Biochemist: The target is a bacterial uridine kinase: MELTTSGAIDRARALARRGRRVLLGITGEPGAGKSTLGAELSSALGADAAVVPMDGFHLAQSRLEELGRVDRKGAPDTFDAWGFVSLVRRLADAAEPVTYAPAYRRELHNGVTGAIPVERSTPLVIIEGNYLLLEEEPWCLVHGLMDEIWYVDVDEDLRMRRLAARHERFGKSHEAAIAWAAGSDESNAVLIRATCDRADAIVRV

The starting minibinder is: SRILDIMKDHLYNALEMYINVKGRDEEKIREYMEEYINKKVKYLIKLYGYSEEEGKEAKKEFEEAFEEFLKELLSR

In silico complex, binder last:
Amino acid sequence: MELTTSGAIDRARALARRGRRVLLGITGEPGAGKSTLGAELSSALGADAAVVPMDGFHLAQSRLEELGRVDRKGAPDTFDAWGFVSLVRRLADAAEPVTYAPAYRRELHNGVTGAIPVERSTPLVIIEGNYLLLEEEPWCLVHGLMDEIWYVDVDEDLRMRRLAARHERFGKSHEAAIAWAAGSDESNAVLIRATCDRADAIVRV
Amino acid sequence: SRILDIMKDHLYNALEMYINVKGRDEEKIREYMEEYINKKVKYLIKLYGYSEEEGKEAKKEFEEAFEEFLKELLSR
């Protein structure tokens, strides 16, 4: 199935009216616009949707230093992936009055626990992240917990420009931003792109 | 050149990541790294002003570095 942004909003509204909690995954390459789509859906649905980003599960900066993985922060092995699976399970169960999710704070270079409240009454929980369709454990365990997973597809040159601009905005020099986007982010993008045929829908933004 | 040295560091990191996440099947490693290297050459041409000939030379350099890095990482 292929969706425009307006089609995605219409489908998200339908999912929110299903009468039981729905978990919707939004995945795609770095810089594809996952967060933007999540925000657009949340804005359109108001209190009926909550957005939970995967990036709050980054391993702490000090842990990445100890593992020697700082230079590829954002790769699948730089996350507390088992912690993420556990949270998705709790969100699917919807047994707690409020489930709290972490958020990533770029100015702190770390996740902050307890940052995002998800009320039990929220009918649509939107989970966005790069690796929702990877086949390897523990990532593969989230696919079965989700009702649907959408892959955001965007023009590759536009994606690269957006990604480099983001890195520059958050502190990298122009040259470093391009190098990171073409290097570290691209290594992750190749993995993620290989998963697109496992999505329930492609959202063209 | 300086950008090629940076990209070789990223190539090492990408290879280490792939092995840790996806495993040590050499055929699959080579398929992944071929796509990754091709994208790096595309960006050298498109964003750093490399000619097609300079891109071919850079690709050869990345392939040589990949073979050295693969041997090192698989010995661990």

Structural biologist: All the structures and outcomes here are computed predictions, with no experimental confirmation.

Biochemist: Binder E35 lies against target V190 and forms a salt bridge with R193. What is the expected binding outcome of E35K?

Structural biologist: Probably diminished binding, so the starting design remains the parent. The mutant has no reliable predicted placement. Lysine presumably turns an attraction to target R193 into repulsion.

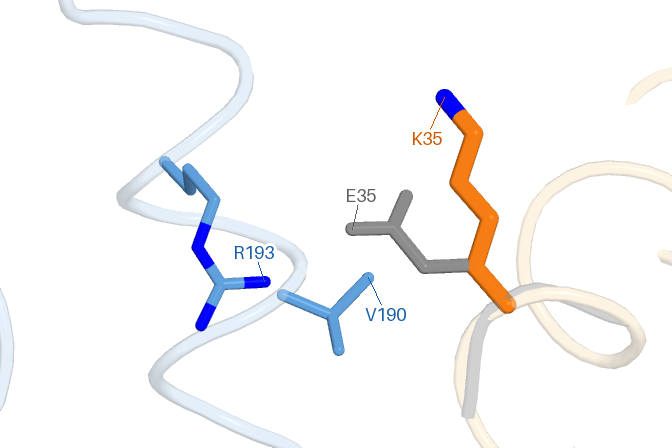
E35K on the parent's pose near target V190 and R193, with the old side chain gray, the new one orange and target residues blue. In every panel, a dashed line is a polar contact in that particular model; the text counts only contacts that most of the models share.

Biochemist: Binder H10 hydrogen-bonds to the target's A179 backbone, E35 pairs with target R193, and Y43 bonds to target E156 while contacting M160, A182 and E186. Estimate whether H10N/E35L/Y43H improves, impairs, or maintains binding.

Structural biologist: It likely impairs it, and no dependable complex emerges. Leucine cannot keep the salt bridge, and the two smaller side chains may fall short of their partners, but their effects can't be separated.

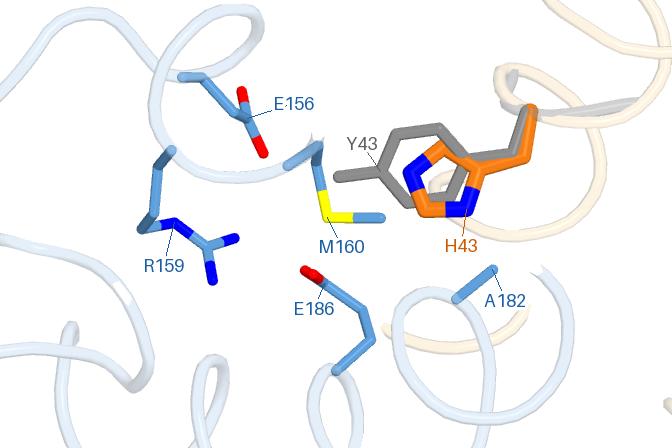
Y43H on the parent's pose, with target E156, M160, A182 and E186.

Biochemist: Binder N13 only grazes target D71 and R72. Tell me what N13T does to affinity.

Structural biologist: It lowers predicted affinity and leaves the binder's position uncertain. Such faint contacts don't explain that, though threonine's branched side chain may sit poorly in the first helix.

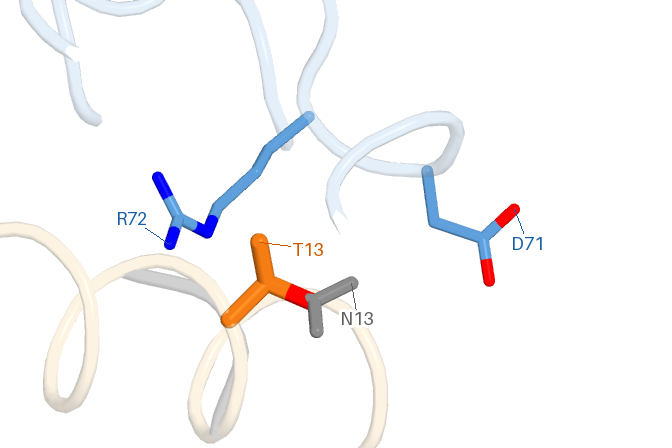
N13T on the parent's pose, beside target D71 and R72.

Biochemist: Binder E16 pairs with target R72, and V21 rests on target P76 and D77. Binder Y32 bonds to the target's S187 backbone and covers V190 and L191. Is binding preserved, improved, or reduced following E16R/V21L/Y32E?

Structural biologist: Reduced, in the prediction, with no trustworthy arrangement to inspect. Arginine would face another positive charge, and glutamate would put a charge on a hydrophobic patch. Either could hurt.

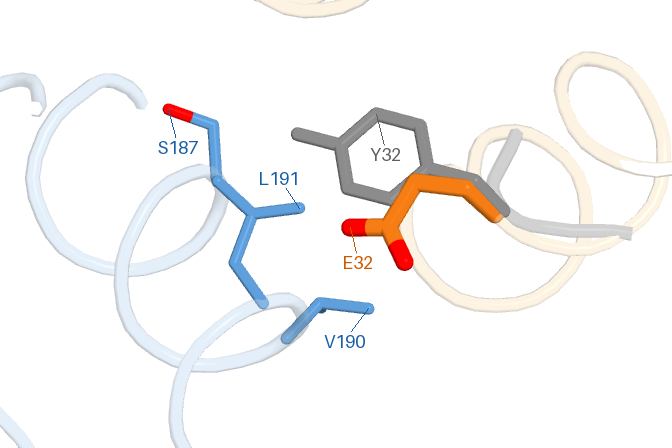
Y32E on the parent's pose, with target S187, V190 and L191.

Biochemist: Next to the E16 salt bridge, binder M17 nestles among target R72, P76, S187 and L191. Binder Y48 touches target I178. What happens if we go with E16L/M17F/Y48F?

Structural biologist: Predicted binding gets weaker, and the new contacts are uncertain. Losing the charge pair may matter, as may forcing a rigid ring where flexible methionine fits.

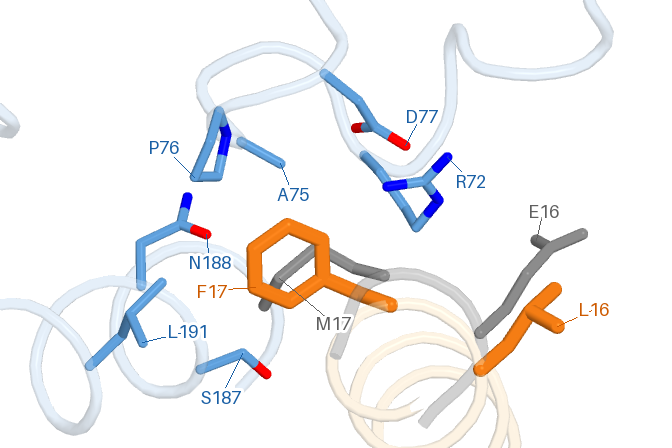
M17F and E16L, with target R72, P76, S187 and L191.

Biochemist: Take that same methionine alone, lying between a target loop and helix. Classify binding after M17A as increased, decreased, or unchanged.

Structural biologist: Decreased, as modelled, and the mutant finds no convincing fit. Alanine is probably too short to fill the space between target P76 and L191.

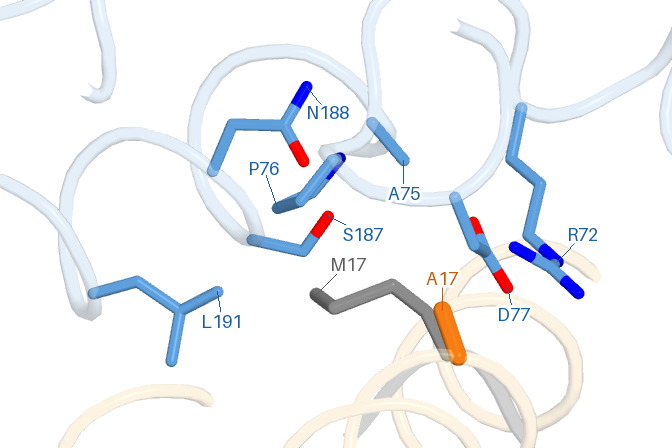
M17A on the parent's pose, among target R72, P76, S187 and L191.

Biochemist: Binder Y36 lies across target G183, E186 and S187, hydrogen-bonding to the G183 backbone. What is the expected outcome of Y36K?

Structural biologist: Probably diminished binding, without a well-defined complex. Glycine leaves the target helix's backbone exposed, and a flat ring plausibly covers it better than a flexible, charged chain.

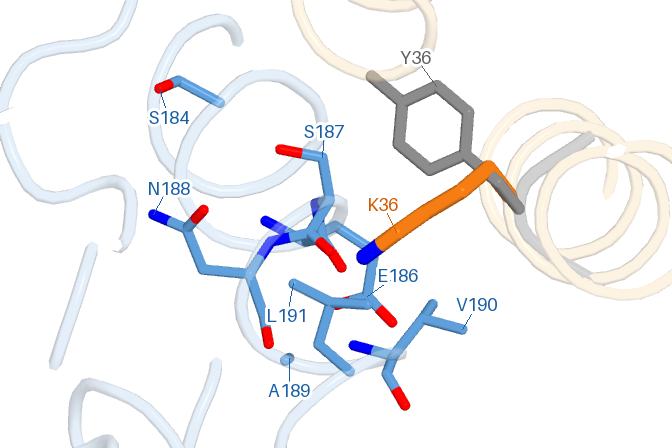
Y36K on the parent's pose, near target E186, S187 and V190.

Biochemist: Binder H10 touches target A179 and G183, M17 sits between target P76 and L191, and K46 pairs with target D157. Estimate whether H10W/M17S/K46Y improves, impairs, or maintains binding.

Structural biologist: It likely impairs it, so the parent is still the starting design. The docking is uncertain. Shortening M17 could suffice, judging by M17A, but tryptophan's bulk and the lost salt bridge may contribute.

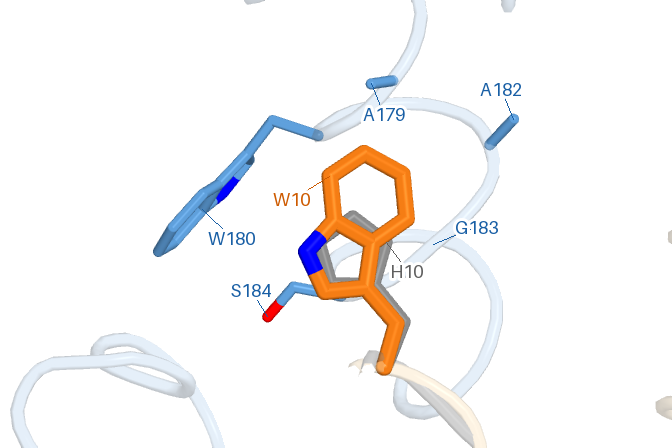
H10W on the parent's pose, with target A179, W180 and G183.

Biochemist: Binder I3 and I6 just brush target A179, while S51, in a binder loop, has no consistent partner. Tell me what I3Y/I6L/S51T does to affinity.

Structural biologist: It raises predicted affinity greatly, and this mutant becomes the parent. Y3 settles against target E175 and A179, while L6 and T51 make no lasting contact. Binder K42 gains a salt bridge to target D157 and packing on M160, although binder H10, K40 and Y43 each lose a hydrogen bond. The interface may be reseating more favorably, but no single mutation can take the credit.

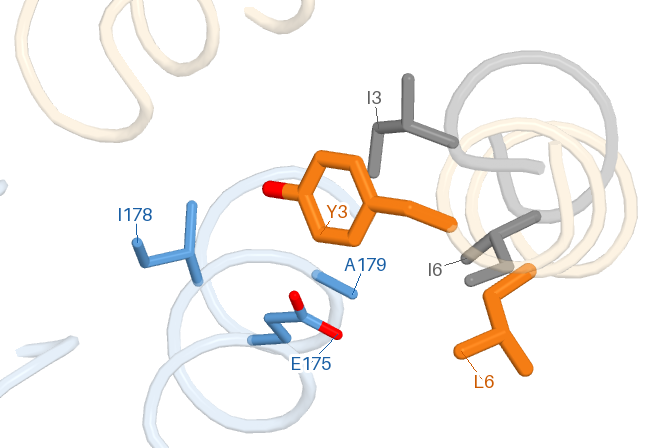
I3Y and I6L, with target E175, I178 and A179.

Biochemist: Binder Y3 now meets target E175 and A179, Y32 holds target S187, V190 and L191, and L47 contacts target M160, R161 and I178. Is binding preserved, improved, or reduced following Y3W/Y32M/L47M?

Structural biologist: Sharply reduced, by prediction, with no credible bound arrangement. Methionine cannot reproduce Y32's hydrogen bond to the target backbone, which is one possible cause alongside altered packing at the other two positions.

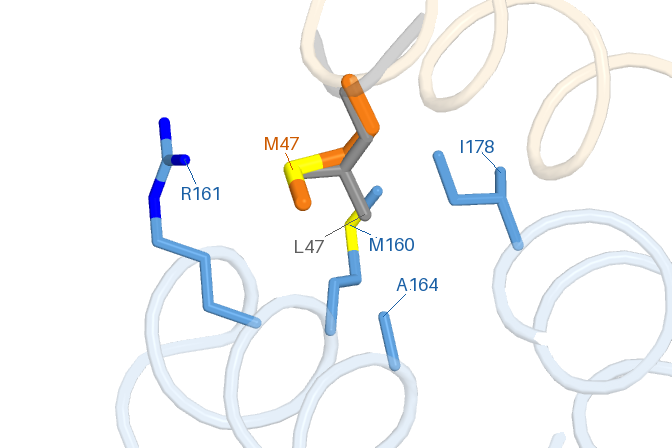
L47M on the parent's pose, with target M160, R161, A164 and I178.

Biochemist: In this parent, binder K40 only skims target A182 and G183. What happens if we go with K40A?

Structural biologist: Predicted binding improves, and the mutation is carried into a new parent. A40 hardly reaches target A182, but binder M7 now packs against A182 and G183, while binder Y43 loses a hydrogen bond to target E186. Removing a long, unpaired charged side chain may let the methionine settle onto the target helix.

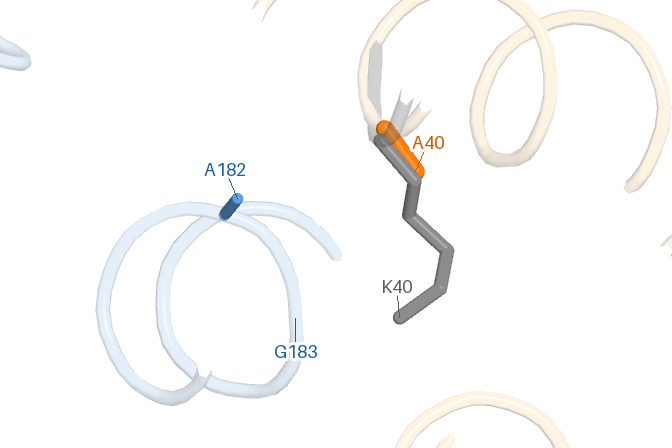
K40A beside target A182 and G183.

Biochemist: Binder Y36 still bonds to the target's G183 backbone and lies over E186 and S187. Classify the effect of Y36R on binding as increased, decreased, or unchanged.

Structural biologist: Greatly decreased, in the prediction. Yet arginine keeps those packing partners and hydrogen-bonds to target S187 and the A182 and G183 backbones. Elsewhere, new hydrogen bonds appear, but binder M7 loses target A179 and G183, and binder Y3 loses target I178. Together with Y36K, this suggests the site prefers an uncharged ring, and that extra hydrogen bonds don't repay disturbed packing.

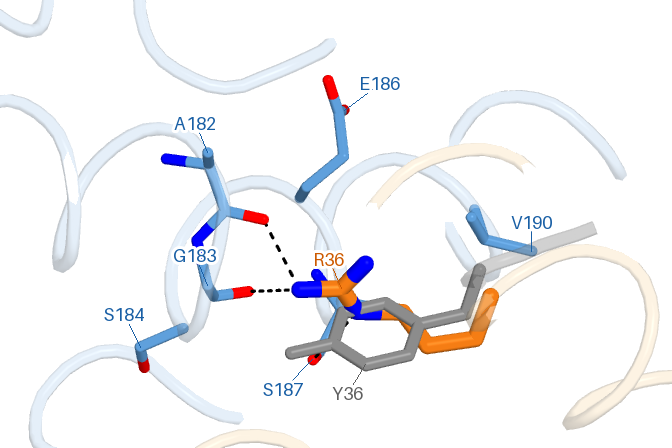
Y36R, with target A182, G183, E186 and S187.

Biochemist: Binder H10 contacts target A179, W180 and G183, V21 contacts target P76 and D77, and Y32 spans target S187, V190 and L191. What is the expected outcome of H10Q/V21L/Y32A?

Structural biologist: Probably much diminished binding. Q10 keeps target G183 and bonds to the S184 backbone. L21 reaches target P76, E136 and L191, while binder K22 stops packing against the latter two. A32 scarcely meets target V190. Losing the tyrosine's ring and hydrogen bond is a plausible cause, though it isn't isolated here.

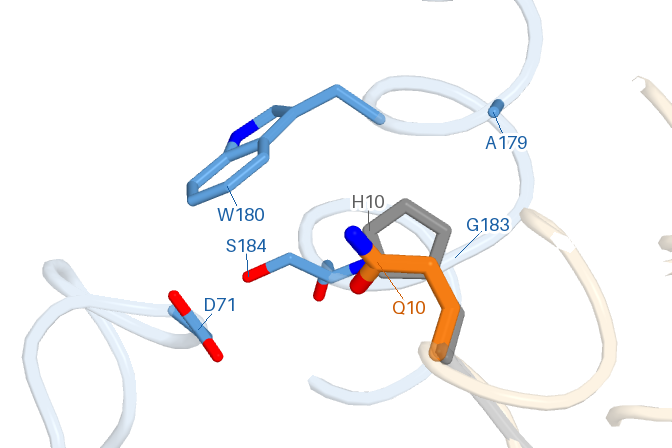
H10Q, with target A179, W180, G183 and S184.

Biochemist: Binder Y3 covers target E175, I178 and A179, and M7 covers target A179, A182 and G183. Binder K39 pairs with target E156 and touches E186, but sits near R193. Estimate whether Y3I/M7A/K39A improves, impairs, or maintains binding.

Structural biologist: It likely maintains it, so the parent stays. I3 keeps target I178, A7 has no regular contact, and A39 keeps target E186. Binder K42 also loses its bridge to target D157. Relief from repulsion by target R193 might offset the losses, or these contacts may simply contribute little.

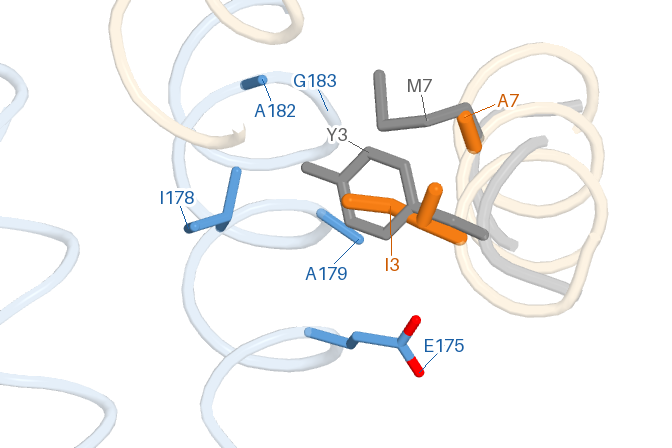
Y3I and M7A, with target E175, I178, A179, A182 and G183.

Biochemist: Y3S alone removes the binder's ring from target E175, I178 and A179. Tell me what it does to affinity.

Structural biologist: It leaves predicted affinity about the same and isn't carried forward. Serine touches target E175, and its backbone hydrogen-bonds to that residue. The ring appears dispensable in this parent, which cautions against attributing the earlier large gain to I3Y alone.

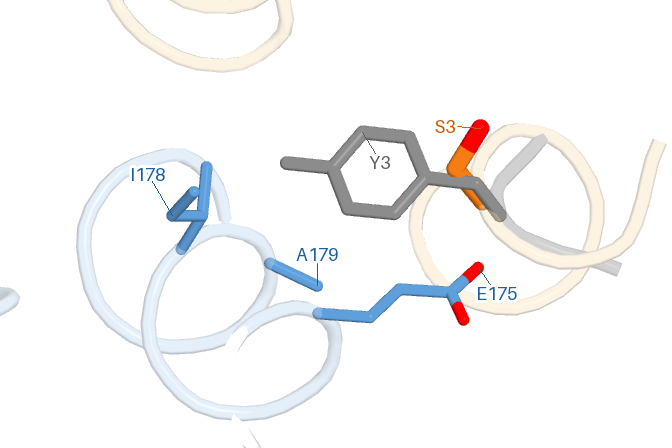
Y3S beside target E175, I178 and A179.

Biochemist: Binder A14 makes only glancing contact with target S187. Is binding preserved, improved, or reduced following A14T?

Structural biologist: Roughly preserved, as computed, and the parent is retained. Threonine now rests against target S187, but the added contact may be too small to matter.

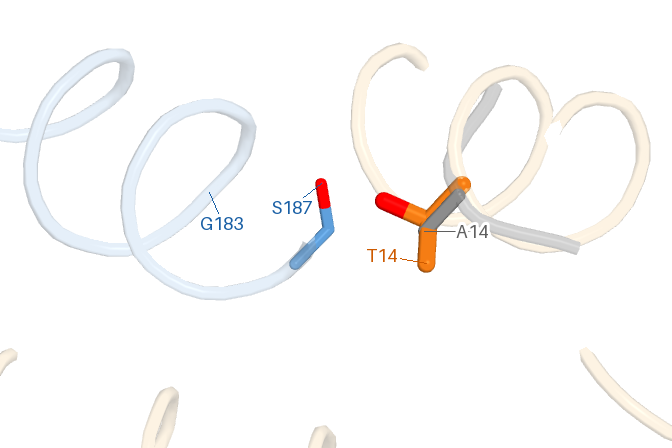
A14T, with target G183 and S187.

Biochemist: Which design comes out best overall?

Structural biologist: The one carrying I3Y/I6L/K40A/S51T. It has a confidently modelled interface and is predicted to bind far better than the start.

Its sequence is: SRYLDLMKDHLYNALEMYINVKGRDEEKIREYMEEYINKAVKYLIKLYGYTEEEGKEAKKEFEEAFEEFLKELLSR

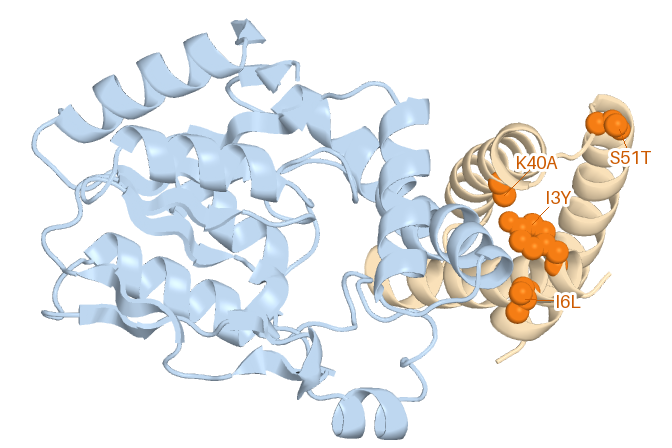
The whole final complex, with the target pale blue, the binder pale orange and side chains that differ from the start as orange spheres.

Biochemist: What does this target want from a binder?

Structural biologist: The predictions favor close, uncharged packing along the target helix around G183, S187 and L191. Single mutations make the clearest case for a long, flexible hydrophobic residue at binder position 17 and tyrosine at 36. Binder Y32 and H10 also look valuable, though they only change alongside other residues.

Around that core, the predictions favor complementary charges, most clearly binder E35 opposite target R193. Binder E16 with target R72, and K46 with target D157, have support only from combined mutations. Binder position 40 does better with a small alanine than with lysine, position 13 prefers asparagine to threonine, and positions 3 and 14 allow some variation.

The predictions argue against shortening binder M17, putting charged residues in place of the central tyrosines, or facing the target's arginines with new positive charges.